Designing a helical binder for a MerR-type domain

The site on this HTH MerR-type domain-containing protein from Actinomycetes posed a mixed chemical problem. Its helices presented alanine, leucine and valine close to charged side chains and histidines, while its loops offered backbone groups. A binder had to cover nonpolar surface without leaving polar groups stranded away from water.

The target sequence was: MGVRLRLNVGMKSSDPPDRRASLSIGSLAERFGLAPHVLRHWESRGLLTPARDPAGRRRYGAADLARVTVILRAKQAGLSLDAIRALVAEPAARRDVLRAQAERLRARIAAAQDALALVECALGCDQADVSRCAHARRSPGATEPAPGQ

The starting design, a 94-residue minibinder, was: GSRRKVRRVLEVARQLLPEARRLLEEFGRILAEDEDADDSEFRRISRRFNRAKDEFKQIRRRLKKNPGDPEVIERLAEAHLELWALHDKVHLQI

In silico complex, binder last:
């Protein structure tokens, strides 16, 4: 199953009419609801490479805004920063990165389903179908013989 | 069967604990480099993580003695969800 994530990353205010403007780190952070230290961290991890003005301050243009949007979307899908760096820096790695993430998600889903089944067995075992819980006592393991059986 | 389900949930936790610890350590490092950063969330997550780690250790010991203990199995399901919640929370901080 494919996961389609929606990031609420729309630009706020009147910035769309002035598409040539660059943003300070504070303005970019505010636009995306981030703390500035998050943007600095992403830069240190190689995910952003903003330009510098003559005073040495970071300036973010349209390509940087697009990159932040991609990073946020990928983080919402559960990708690590290392995986995101590979995804954006190496097009040939994209398939392997996404396949690995799908496997991680499948394992998480399977474990959650197992946990749910264990809880449901405990809750419903004494009500409707005691035989399906293997043993009475609301635990699949409680009715199994000691280790070695 | 149920023993397979318990083993699978425990194995996911075994893999997730060191990952969550690494993320939490990175979060702490990031905050330490920013003198003005509020570390209250880091402290809250750290306490919850330590409790979750100890809970899994206790669960593992008790299931080794009594694999079918229904109270411990319910605690396993809760601890599994808590560990994922902590992981997700830290993941989004960095």

Every structure and outcome here was computed, with predicted interfaces rather than experiments deciding each comparison. Replacements always refer to the binder, and each design was compared with the working design, the best found up to that point.

The first design carried D88Q. Asp88, in the binder's third helix, had formed a salt bridge with target Arg108. Predicted binding was diminished, and the replacement was dropped. Gln88 only grazed the arginine, probably because a neutral amide cannot supply the attraction of a carboxylate.

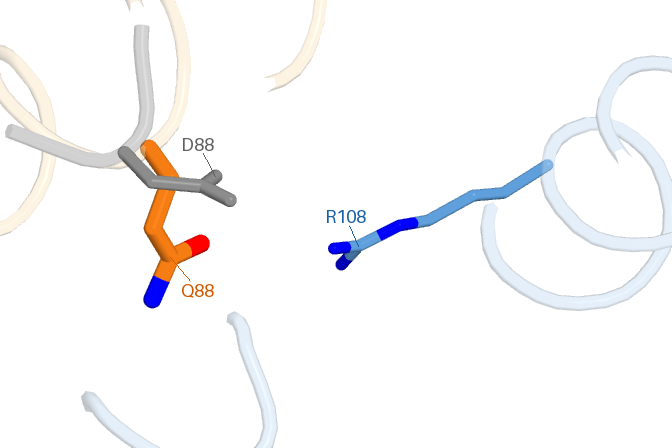
D88Q beside target Arg108, with the old side chain in gray, the new one in orange and the target in blue. In every panel, a dashed line is a polar contact in that particular model; some don't hold up in repeat predictions, and the text doesn't count them.

P70K/E74L/A77V also changed the third helix. Pro70 had no lasting target contact, Glu74 brushed target Ala122, and Ala77 brushed target Ala115 and Val119. The modelled association was stronger, and this became the working design. Lys70 lay against target Ala122 and Val130 and hydrogen-bonded to the backbone of Cys125 and, through its own backbone, to that of Ala128. Leu74 met target Val119 and Ala122, while Val77 covered target Ala115, Leu118 and Val119, although binder Val9 lost Ala115. Better filling of this nonpolar patch likely helped, but no single replacement could be credited.

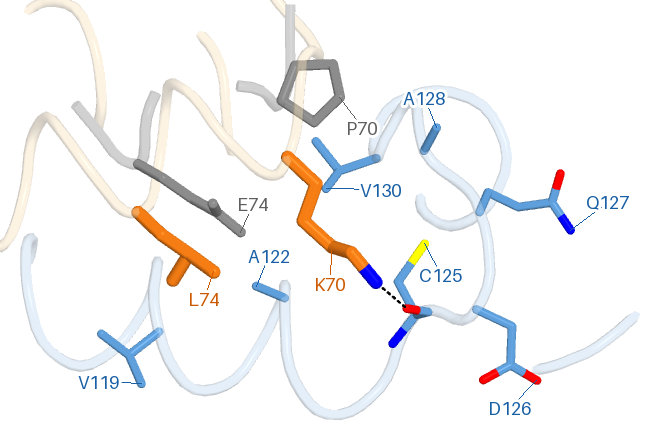
P70K and E74L with target Val119, Ala122, Cys125, Ala128 and Val130.

L16E altered a first-helix leucine that had no regular contact with the target. The variant underperformed the working design in the prediction and was set aside. Glu16 did not reach the target either, and binder Trp84 and His91 even gained contacts, so the interface offered no explanation. A charge in place of leucine may have disturbed the binder's own packing.

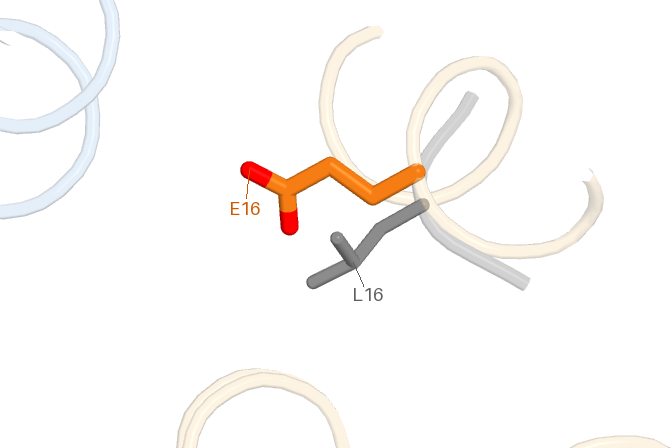
L16E, with no target residue near enough to be drawn.

In E26M/D69F/H80R, first-helix Glu26 had been hydrogen-bonded to target His41 and paired with Arg45. Loop residue Asp69 had skimmed target Ala128, and third-helix His80 had skimmed Ala111, Ala112 and Ala115. Computed binding deteriorated sharply, and the set was rejected. The complex could not be placed reliably, leaving the new contacts unknown. Lost polar pairing or an arginine crowded against alanines were possible causes.

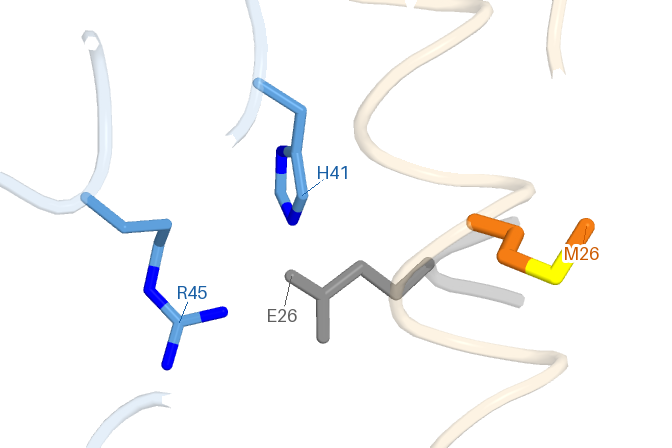
E26M with target His41 and Arg45, the variant overlaid on the earlier design's pose.

R8K/D69E/D88E preserved every charge. First-helix Arg8 had paired with target Asp114, Asp69 had lain at the edge of target Ala128, and Asp88 had paired with target Arg108. Predicted binding was down by a wide margin, and none of these was kept. Glu88 retained its salt bridge and Glu69 its glancing contact, but Lys8 touched Asp114 without a salt bridge. Binder Lys5 also lost Asp114, and Glu26 lost target His41. Side-chain geometry evidently mattered beyond charge, though the responsible replacement was not isolated.

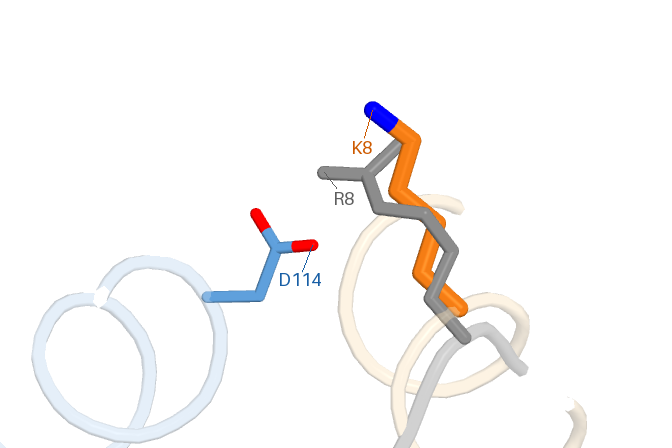
R8K beside target Asp114.

D88Q was then tried on the current working design, where Asp88 still paired with target Arg108. Modelled binding was diminished, so the aspartate stayed. Gln88 again scarcely reached the arginine, and a new contact between binder His91 and target Lys75 did not compensate. The same result in two backgrounds supported a role for the negative charge.

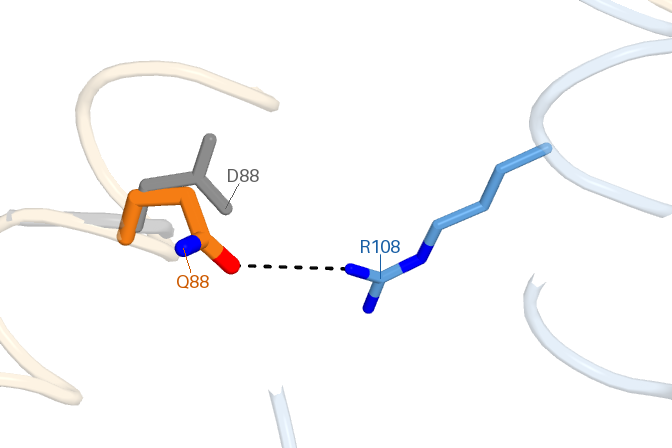
D88Q and target Arg108.

D36E lengthened a loop residue that had made no persistent target contact. The predicted interaction was about as strong as before, and the working design was unchanged. Glu36 also stayed clear of the target, where an extra methylene presumably mattered little.

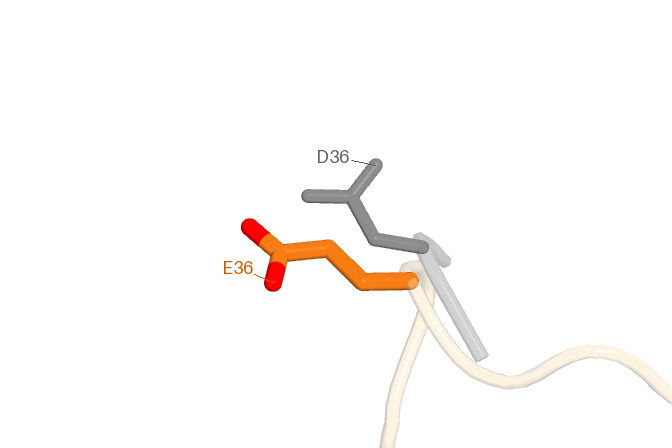
D36E, with no target residue within drawing range.

I94V shortened the binder's C-terminal residue, whose backbone had hydrogen-bonded to target Trp42. This variant was predicted to outperform the working design and replaced it. The backbone of Val94 bonded to target His41 instead. Binder Ala37 and Gln93 gained contacts with target His37, and His91 settled against target Lys75, while Glu26 lost both His41 and Arg45. The slightly smaller side chain apparently let this end of the binder seat differently.

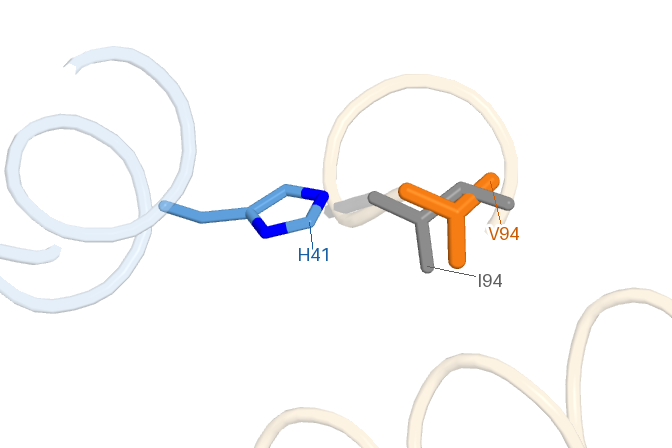
I94V at target His41, with the old binder overlaid on the new pose.

K5F/D34L/Q93W exchanged polar residues for hydrophobic ones. First-helix Lys5 had rested on target Asp114, Ala117 and Leu118, loop residue Asp34 had paired with target Arg40, and third-helix Gln93 had hydrogen-bonded to target His37. Expected binding deteriorated greatly, and the set was discarded. No dependable arrangement emerged. Removing polar partners while adding bulk was a plausible cause.

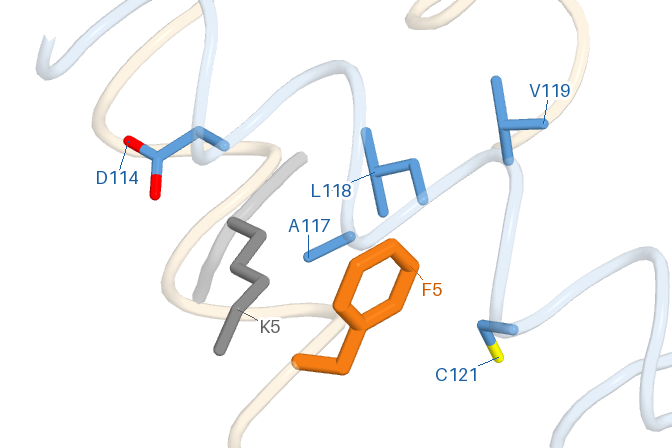
K5F near target Asp114, Ala117 and Leu118, the variant overlaid on the earlier design's pose.

R8Y replaced the arginine that had leaned on target Asp114 and formed a salt bridge with it. Computed binding was flat, and Arg8 was retained. Tyr8 spread across target Ala110, Ala111 and Asp114, so broader packing may have offset the lost charge pair.

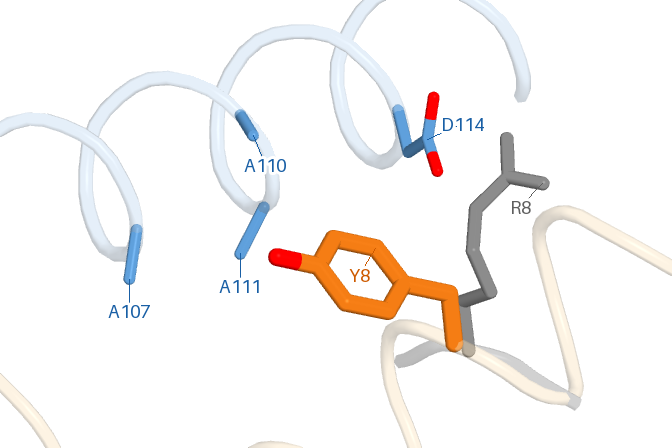
R8Y with target Ala110, Ala111 and Asp114.

F27S/K70W/V94A affected both ends of the interface. First-helix Phe27 had contacted target His37, Lys70 had engaged target Ala122 and the loop from Cys125 onward, and the Val94 backbone had bonded to target His41. Predicted binding was severely diminished, and the set was abandoned. The pose was too uncertain to read. Serine may have left a cavity, or tryptophan may have crowded the loop.

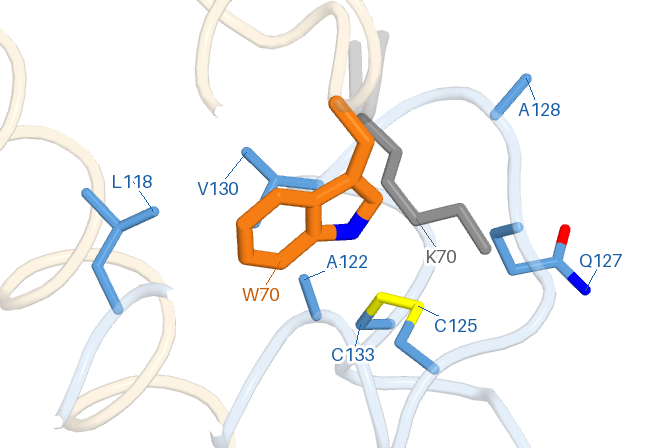
K70W near target Ala122, Cys125, Ala128 and Val130.

F27Y/W84F/H91N changed Phe27, which had touched target His37, and two third-helix residues. Trp84 had lain against target Arg108, while His91 had contacted target Lys75 and Gly78 and hydrogen-bonded to Lys75 and Leu79. The modelled association was weaker, so these were not adopted. Tyr27 and Phe84 kept their partners. Asn91 kept hydrogen bonds to both Lys75 and Leu79 but lost the ring's packing, and binder Glu19 gained a salt bridge with target Arg104. Smaller surfaces at positions 84 and 91 might have accounted for the loss.

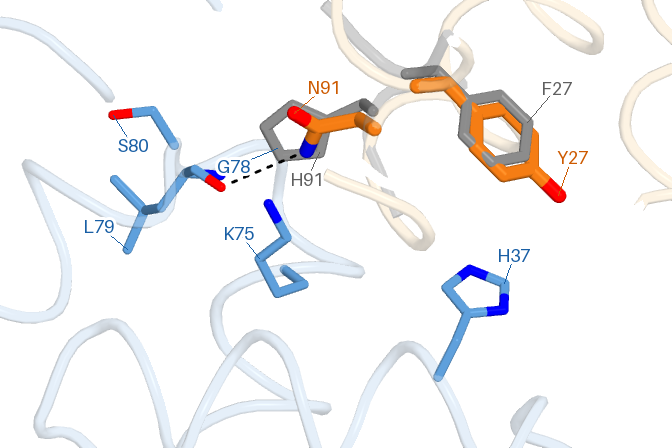
H91N and F27Y with target His37, Lys75, Gly78 and Leu79.

A37L enlarged the binder loop alanine that had sat against target His37. It was predicted to fall far short of the working design and was rejected. Leu37 still touched the histidine, but binder Leu31 and Gln93 lost it, and His91 lost packing against target Lys75. The added bulk probably displaced neighbouring contacts.

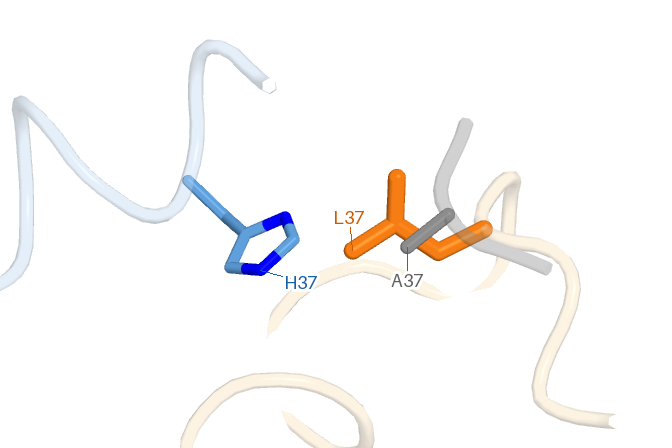
A37L at target His37, with the old binder overlaid on the new pose.

In S2V/K5H/H80I, first-helix Ser2 had brushed target Leu118 and Val130, Lys5 had contacted target Asp114, Ala117 and Leu118, and His80 had grazed target Ala111 and Ala115. Expected binding remained comparable, and the working design stood. Val2 met target Cys121 and Val130, His5 hydrogen-bonded to Asp114 while keeping its other neighbours, and Ile80 stayed marginal. Binder Trp84 also gained target Ala111 and Ala112. The contacts did not explain why these additions brought no net benefit.

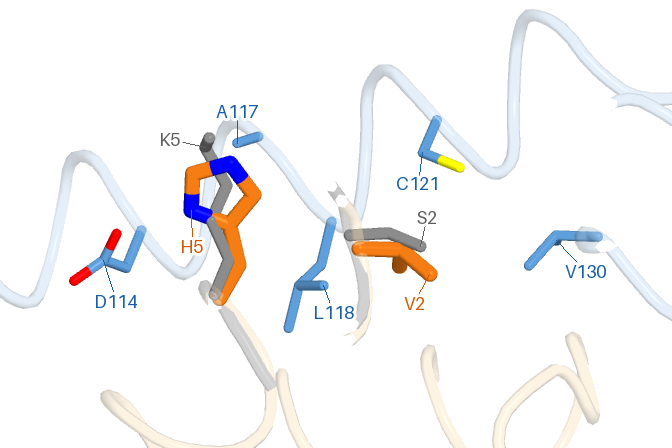
K5H and S2V with target Asp114, Ala117, Leu118, Cys121 and Val130.

A37Y put an aromatic ring in place of the alanine adjoining target His37. Predicted binding was down, and Ala37 stayed. Tyr37 found no stable target contact. Together with the leucine result, this suggested that the position suited a small side chain.

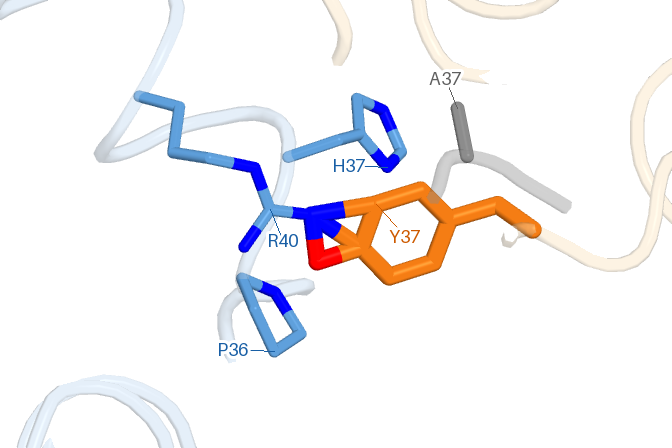
A37Y near target Pro36, His37 and Arg40.

The best design overall carried P70K/E74L/A77V/I94V. Its interface was modelled with confidence, and it was predicted to bind far better than the starting design.

Its sequence was: GSRRKVRRVLEVARQLLPEARRLLEEFGRILAEDEDADDSEFRRISRRFNRAKDEFKQIRRRLKKNPGDKEVILRLVEAHLELWALHDKVHLQV

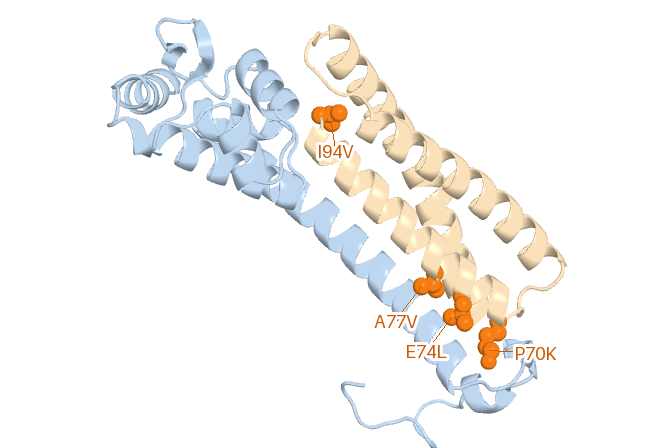
The final complex, with the target in pale blue, the binder in pale orange and side chains differing from the start as orange spheres.

The predictions favored aliphatic side chains at binder positions 74 and 77 against the target's nonpolar patch from Ala115 to Ala122, together with Lys70 reaching the adjoining loop. They favored aspartate over glutamine at position 88, opposite target Arg108, whereas position 8 accepted arginine or tyrosine beside target Asp114. Near target His37 and His41, they preferred a small Ala37 and a terminal valine. Binder Asp34, Trp84, His91 and Gln93 also carried contacts, although they were replaced only in groups. The changes to avoid were bulk at position 37, glutamate at position 16, and combined replacements that stripped polar partners from the target's charged residues and histidines.